The target is a bacterial protein of the MSMEG_0570 family. Its site consists of two helical stretches and an adjoining loop, and the binder is a 123-residue nanobody.

Target sequence: MPEMTFTVRWPDGRTQSCYSPSLVMHDHLVAGEDYTVAEFLTRTTTALTEASERVRAKFGMYCTSASEQMQELERAGRTLDPQSLVRVLEMNPASLPGES

Starting nanobody: EVQVVESGGGLVQPGGSLRLSCAASGFTSNYNLDYIAWYRQAPGNQHERVAIINDDGKAKYPDSVKGRFTISRDNAKNTGYLQMNSLKSEDTAVYYCARYGISLRRPKTYYYWGQGTQVTVSS

Co-folded model of the target and the binder:
């Protein structure tokens, strides 16, 4: 199952490299776009939950990496202004397979 | 279903004080993150957020009101407050309370606004 990373810049200027066990994050985020912290948290939680379910459906076990990523993002966002902006800097792979 | 109602506005002289209240009804504690914010708008101006407080009690203010305005919350009463001291004529505006709830179980952000309360600072 193809996995991916996405890199963001938080409103305080820090960058964070994040993991998804599925390419489904491309359905929820666009590289180069800004999202409020509130919207970013809801989109990434939706995507990581879906990604975790795909892993469980294929392998019969819960993906702890997706769960840990969701918790890390919640902790980072809790301390920030919910209306401040998160920039999606990169997604790797940059596009879904077969898109060229 | 959720209602947010502001009160406590009125006419006050420069240097005076007012305390605004923001009561919410129908609001539950089903959110992972919960914020109360106050905004104001004078005619011809954009909305300005003058205070925000998170569910841990951490508050932030813009420089225009810092030191004069204090936001607080009483979670048992589901009510937020804005204490406004040393009021100036430029503080004249309609003040709106906003309530933000972020659920990470059904991932969605909810926000609710009151109808506003007029604050007039006039000599």
């Amino acid at each position: 199952m193809p996995e991916m990373t996405f890199t963001v810049r938080w409103p305080d200027g820090r960058t964070q490299s994040c993991y998804s066990p599925s390419l489904v994050m491309h359905d929820h985020l666009v590289a180069g776009e800004d999202y409020t912290v509130a919207e970013f948290l809801t989109r990434t939680t939706t995507a990581l939950t879906e990604a975790s379910e795909r892993v469980r459906a294929k392998f019969g076990m819960y993906c702890t990496s997706a769960s840990e990523q969701m918790q890390e993002l919640e902790r980072a966002g809790r301390t920030l202004d919910p209306q401040s902006l998160v920039r999606v800097l990169e997604m790797n792979p940059a596009s879904l397979p077969g898109e060229s | 279903e959720v209602q947010v109602v502001e009160s406590g506005g009125g006419l006050v002289q420069p240097g005076g004080s007012l305390r605004l209240s923001c009561a919410a009804s129908g609001f539950t504690s089903n959110y992972n993150l919960d914020y109360i914010a106050w905004y104001r708008q004078a005619p011809g101006n954009q909305h300005e957020r003058v205070a925000i407080i998170n569910d841990d009690g951490k508050a932030k203010y813009p420089d225009s009101v810092k030191g004069r305005f204090t936001i607080s919350r009483d979670n048992a009463k589901n009510t937020g407050y804005l204490q406004m001291n040393s009021l100036k004529s430029e503080d004249t505006a309609v003040y709106y309370c906003a309530r933000y709830g972020i659920s990470l179980r059904r991932p969605k952000t909810y926000y609710y606004w009151g109808q506003g309360t007029q604050v007039t600072v006039s000599s």

Residues are numbered sequentially along each chain, not by an antibody scheme. The site's helical parts span target Ala38 to Thr46 and Glu74 to Arg78, and its loop runs from Thr79 to Gln83. Every structure and effect on binding here is computed, not measured. Each design modifies the current lead, the best binder so far.

## Design 1: Y35L

Carrying Y35L in CDR1, the binder is predicted to interact more weakly than the starting nanobody. Tyr35 rests against target Pro82, whereas the leucine variant has no reliable pose. Aromatic rings stack well on proline, which may explain the loss.

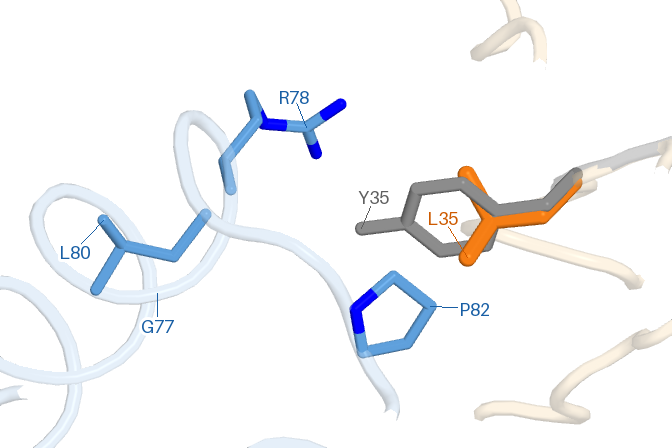
Y35L overlaid on the starting pose near target Arg78, Leu80 and Pro82, with the old side chain gray, the new one orange and target residues blue. The close-ups each come from a single predicted structure, whose polar contacts are dashed; the text goes by what most predictions agree on, which may be fewer bonds.

## Design 2: G101L

G101L in CDR3 produces tighter predicted binding. Neither residue steadily touches the target, but binder Tyr35 gains a hydrogen bond to the backbone of target Leu80. Replacing a flexible glycine may help indirectly by steadying CDR3. This becomes the current lead.

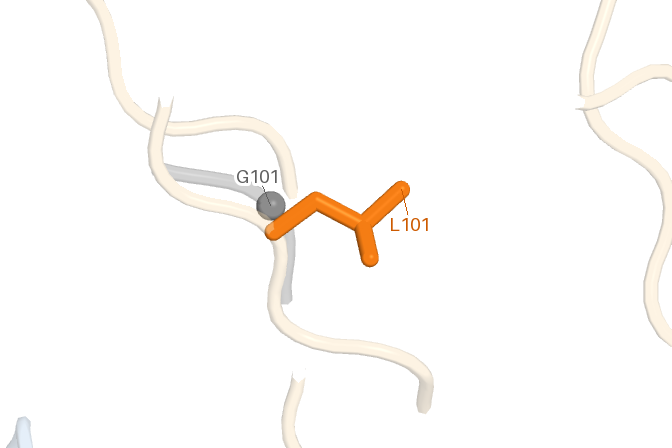
G101L, with no target residue near enough to draw.

## Design 3: K58S and P107Y

K58S in CDR2 with P107Y in CDR3 is expected to lower affinity sharply. In the lead, Lys58 grazes target Thr79, and Pro107 nestles against target Thr42, Thr45 and Thr46. The variant cannot be placed confidently, and neither substitution can be blamed alone.

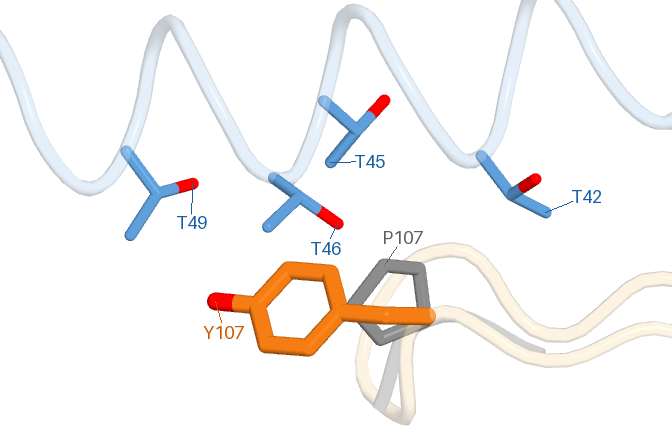
P107Y beside target Thr42, Thr45, Thr46 and Thr49.

## Design 4: P107Y and T109F

In silico, P107Y with T109F in CDR3 should leave affinity about the same. Tyr107 meets target Thr45, Thr46 and Thr49, while Phe109 covers target Ala38, Glu39 and Thr42, a patch threonine only skims. Lost hydrogen bonds from binder Tyr35 and Arg49 may offset the added packing. The lead stands, and this tolerance of tyrosine casts suspicion on K58S in design 3.

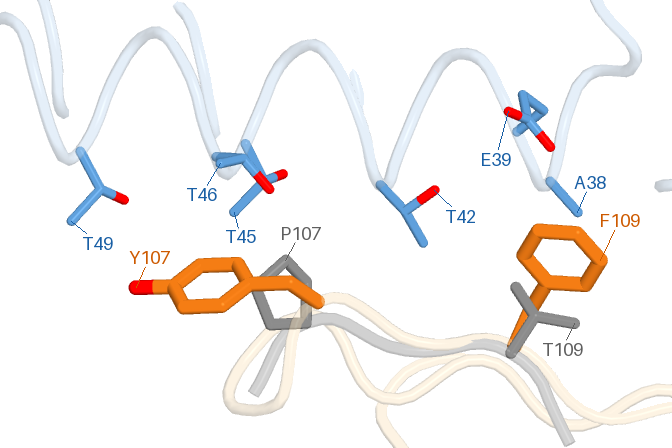
P107Y and T109F along target Ala38, Glu39, Thr42, Thr45, Thr46 and Thr49.

## Design 5: Y100R

With Y100R in CDR3, the modelled interaction is far weaker than the current lead's. Tyr100 lies against target Ala38 and Pro82, and arginine yields no dependable pose. A charge may sit poorly beside these nonpolar residues.

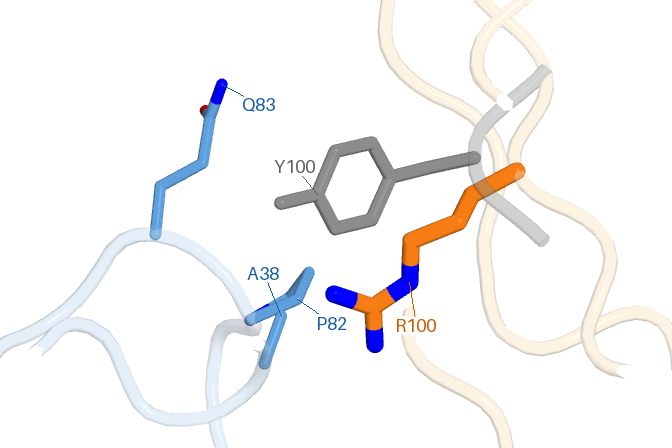
Y100R overlaid on the lead's pose near target Ala38, Pro82 and Gln83.

## Design 6: L33W and Y100W

L33W in CDR1 with Y100W produces much looser predicted binding. The lead's Leu33 leans on target Arg78 and its Tyr100 on target Ala38 and Pro82, but the variant finds no convincing fit. Either tryptophan could be too bulky.

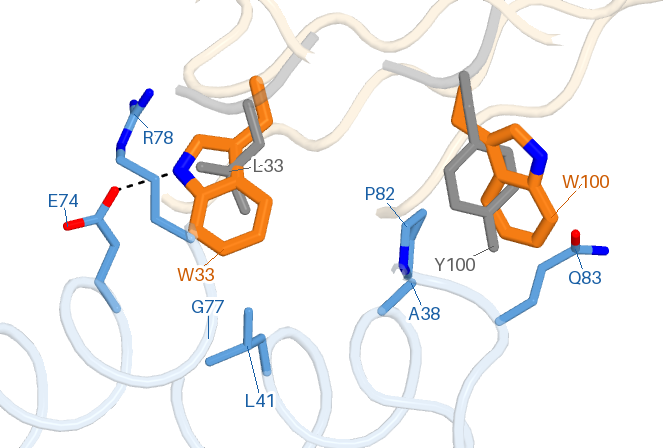
L33W and Y100W among target Ala38, Leu41, Glu74, Arg78, Pro82 and Gln83.

## Design 7: K60I and R105S

K60I in CDR2 with R105S in CDR3 is expected to raise affinity greatly. Ile60 packs against target Asp81, which lysine hardly reaches, while position 105 makes no steady contact before or after. Binder Lys58 gains a hydrogen bond to the backbone of target Thr79, and binder Tyr35 loses its bonds to the target backbone at Arg78 and Leu80. A snugger CDR2 is plausible, though the two substitutions' effects cannot be separated. Both enter the current lead.

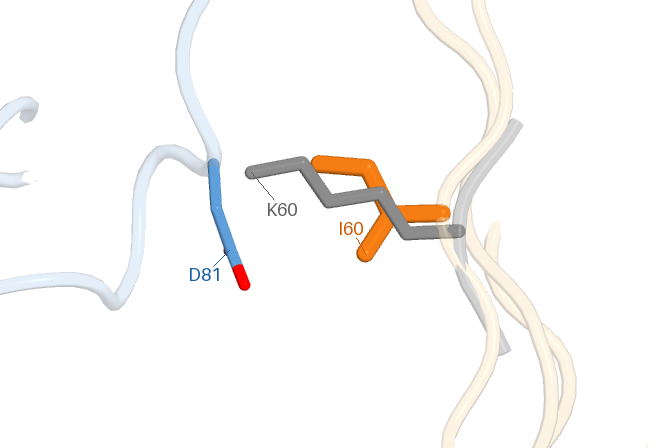
K60I beside target Asp81.

## Design 8: L104I

In silico, L104I in CDR3 should lower affinity steeply. Leu104 bridges target Leu41 and Glu74, and its isomer gives no reliable pose. Since both are hydrophobic, shape probably matters: isoleucine branches closer to the backbone.

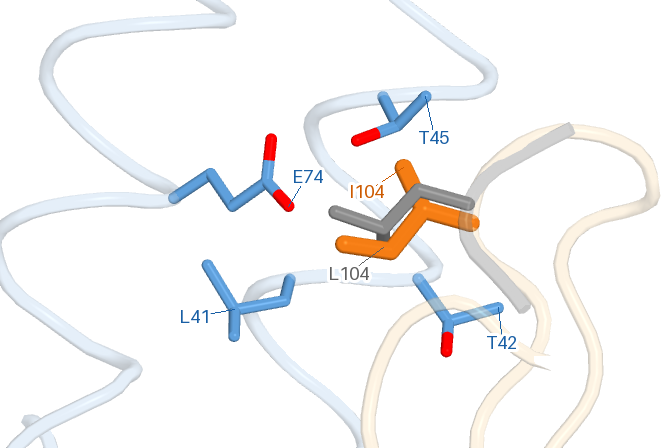
L104I near target Leu41, Thr42, Thr45 and Glu74.

## Design 9: Y100S

Carrying Y100S, the binder forms a much weaker predicted interaction. In the current lead, Tyr100 both packs against and hydrogen-bonds to target Gln83. Serine leaves the pose uncertain, perhaps because it is too small to fill this space.

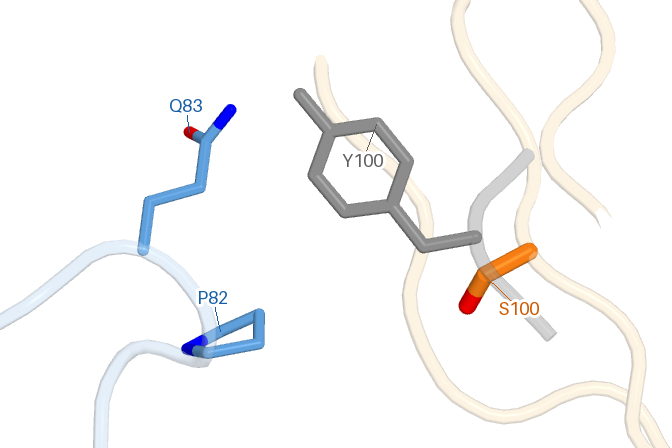
Y100S overlaid on the lead's pose near target Pro82 and Gln83.

## Design 10: K58T

Compared with the current lead, K58T produces far looser modelled binding. The hydrogen bond from Lys58 to the backbone of target Thr79 disappears, and threonine makes no lasting contact. It is probably too short to reach.

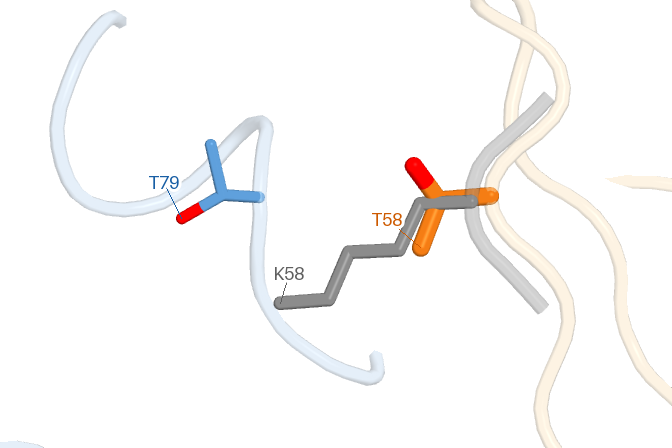
K58T beside target Thr79.

## Design 11: L33I and N54D

L33I with N54D in CDR2 is expected to reduce affinity severely. Both original residues engage target Arg78, Leu33 by packing and Asn54 by a hydrogen bond to its backbone. No trustworthy pose remains. Altered branching or the loss of the amide's hydrogen bond donor could be responsible.

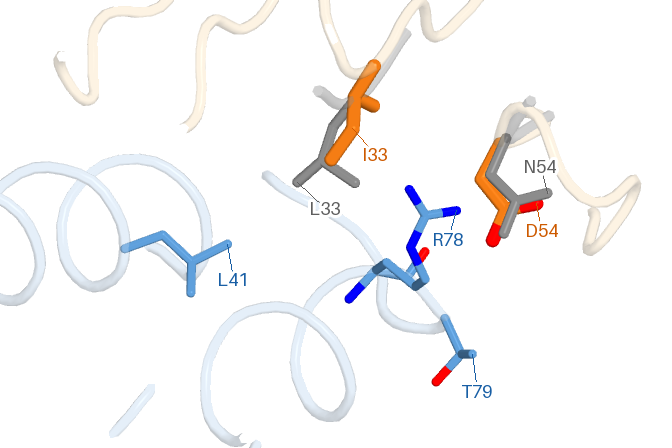
L33I and N54D overlaid on the lead's pose near target Leu41, Arg78 and Thr79.

## Design 12: N32W

By computation, N32W in CDR1 should lower affinity substantially. The backbone of Asn32 hydrogen-bonds to target Arg78, whereas tryptophan holds no steady contact. Binder Leu104 also loses target Leu41, suggesting that the large ring disturbs the wider fit.

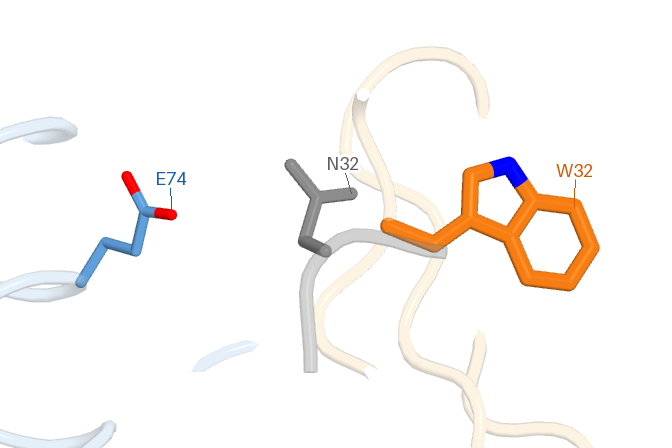
N32W beside target Glu74.

## Design 13: Y100I

Carrying Y100I, the binder is predicted to interact more strongly than the current lead. Isoleucine gives up tyrosine's hydrogen bond to target Gln83 and only brushes that residue, so the contacts do not explain the gain. Given the results for arginine, tryptophan and serine, moderate hydrophobic bulk may be what suits this position. Y100I is carried forward.

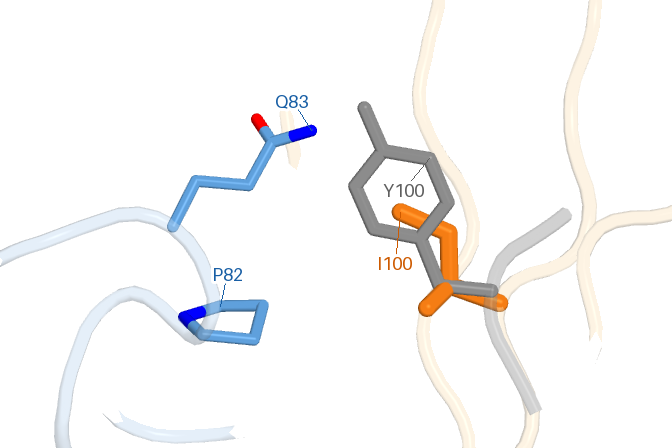
Y100I near target Pro82 and Gln83.

## Design 14: N54H and S103G

N54H with S103G in CDR3 produces much looser predicted binding. Histidine loses the hydrogen bond to the backbone of target Arg78, and glycine drops a faint contact with target Thr42. A new bond from binder Thr109 to target Thr42 does not compensate. The lost backbone bond is a likely cause, but glycine may also loosen CDR3.

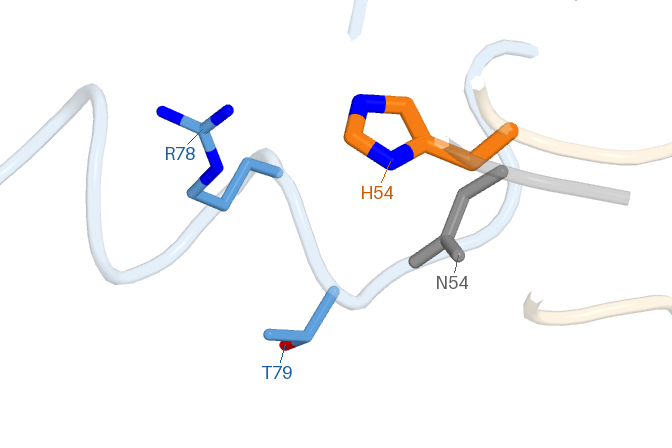
N54H near target Arg78 and Thr79.

## Design 15: P107G and T109A

P107G with T109A is expected to lower affinity. Proline's packing across target Thr42, Thr45 and Thr46 dwindles to glancing contacts, and Ala109 merely skims target Thr42. Together, the smaller residues probably cover too little of this helix.

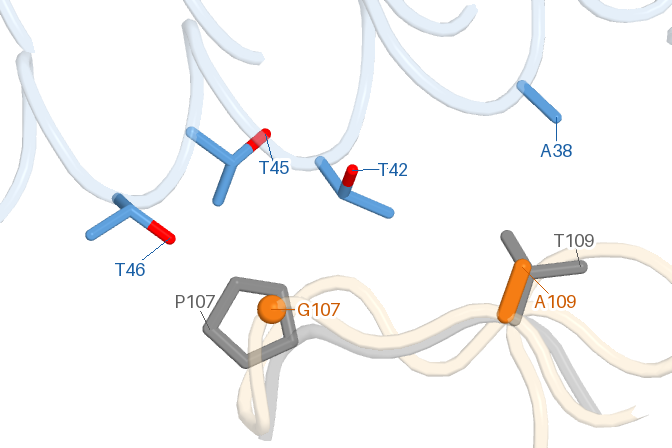
P107G and T109A along target Ala38, Thr42, Thr45 and Thr46.

## Design 16: Y35F and I60L

In silico, Y35F with I60L should not appreciably alter affinity. Phe35 keeps the contact with target Pro82, and Leu60 that with target Asp81. This suggests that the ring at binder position 35 matters more than its hydroxyl. The lead is unchanged.

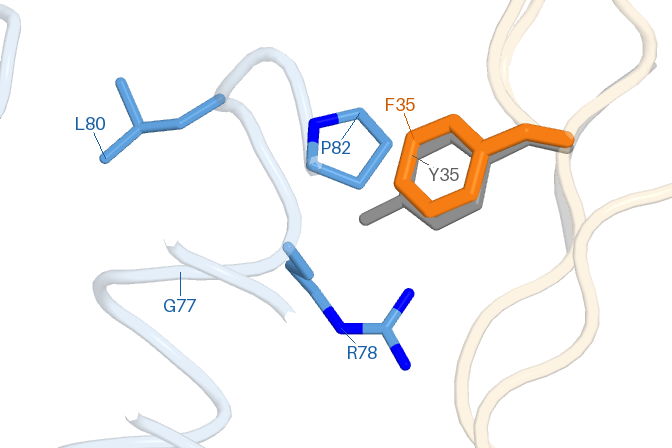
Y35F near target Gly77, Arg78, Leu80 and Pro82.

## Design 17: N54R and L104S

With N54R and L104S, the computed interaction is far weaker than the current lead's. There, Asn54 bonds to the backbone of target Arg78, and Leu104 sits against target Leu41, Thr45 and Glu74. The variant has no settled pose, which could reflect arginine's bulk, the loss of leucine's packing, or both.

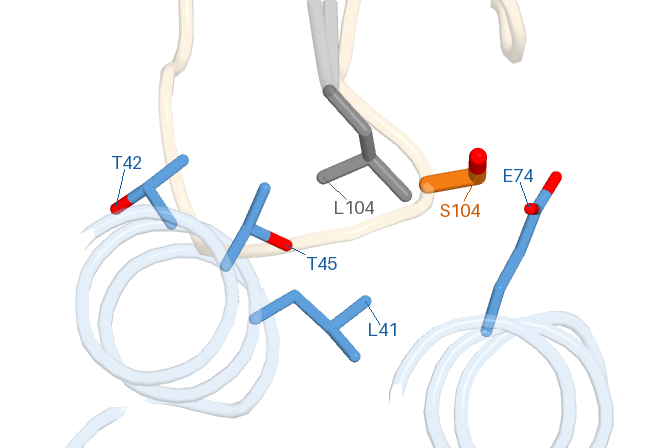
L104S overlaid on the lead's pose near target Leu41, Thr42, Thr45 and Glu74.

## Design 18: N32R and K58N

N32R with K58N produces looser predicted binding. Arg32 keeps asparagine's contacts and adds a salt bridge to target Glu74, but brings positive charge near target Arg78. Asn58 loses the bond to target Thr79. Either cost could outweigh the new bridge.

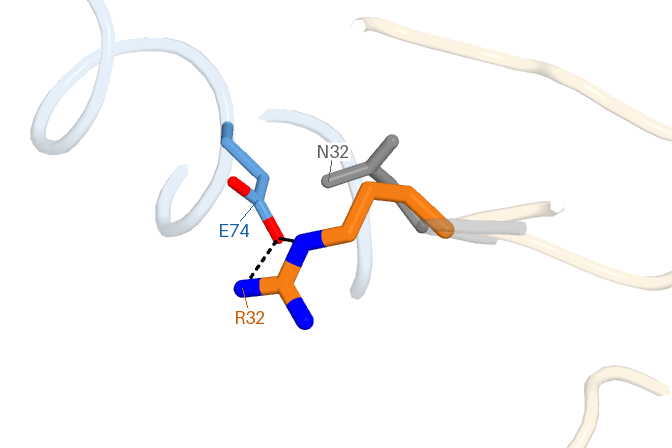
N32R beside target Glu74.

## Design 19: N32D

N32D is expected to lower affinity. Asp32 retains the hydrogen bond from its backbone to target Arg78 but no longer packs against target Glu74, plausibly because the two carboxylates repel.

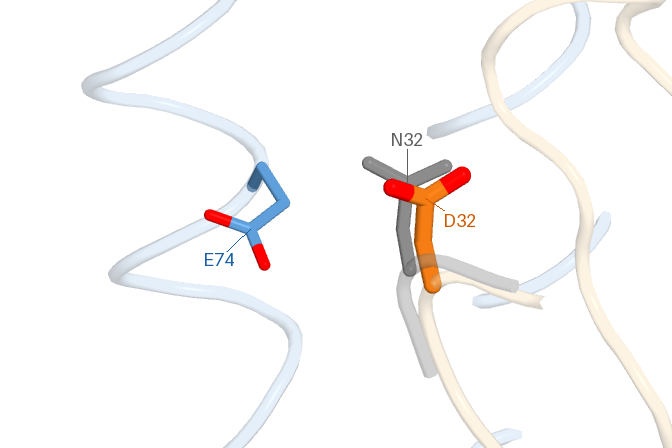
N32D beside target Glu74.

## What the target wants

The best binder is design 13, which carries K60I, Y100I, G101L and R105S. Its interface is modelled with confidence, and it is predicted to bind far better than the starting nanobody.

Final sequence: EVQVVESGGGLVQPGGSLRLSCAASGFTSNYNLDYIAWYRQAPGNQHERVAIINDDGKAIYPDSVKGRFTISRDNAKNTGYLQMNSLKSEDTAVYYCARILISLSRPKTYYYWGQGTQVTVSS

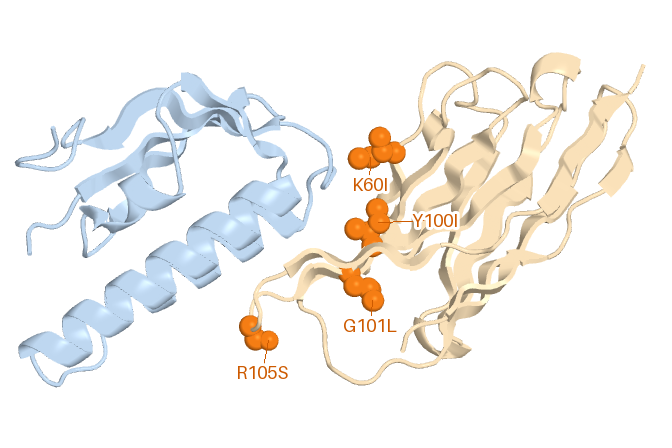
The final complex, with the target pale blue, the binder pale orange and the substituted side chains as orange spheres.

The predictions favor a binder that surrounds target Arg78, using the backbone of Asn32, packing from Leu33, a hydrogen bond from Asn54 and a salt bridge from Asp55. Along the loop, they favor a long donor, Lys58, for the backbone of target Thr79, and an aromatic ring at position 35 alongside Ile52 for target Pro82. Isoleucine or leucine at binder position 60 meets target Asp81, while framework Arg49 and Tyr39 supply polar contacts to target Asp81 and Gln83.

Against the helices, the models favor packing from binder Ile102, Leu104 and Pro107, with an aromatic pair at 107 and 109 tolerated. They also prefer isoleucine at binder position 100 and leucine at 101, despite little direct contact.

The predictions argue against shortening binder Lys58, swapping Tyr35 for leucine or Leu104 for isoleucine, shrinking 107 and 109 together, or placing tryptophan or aspartate at 32. Position 100 fares poorly with a charged, very large or small polar side chain. Leu33 and Asn54 also seem best kept, although each is changed only alongside another substitution.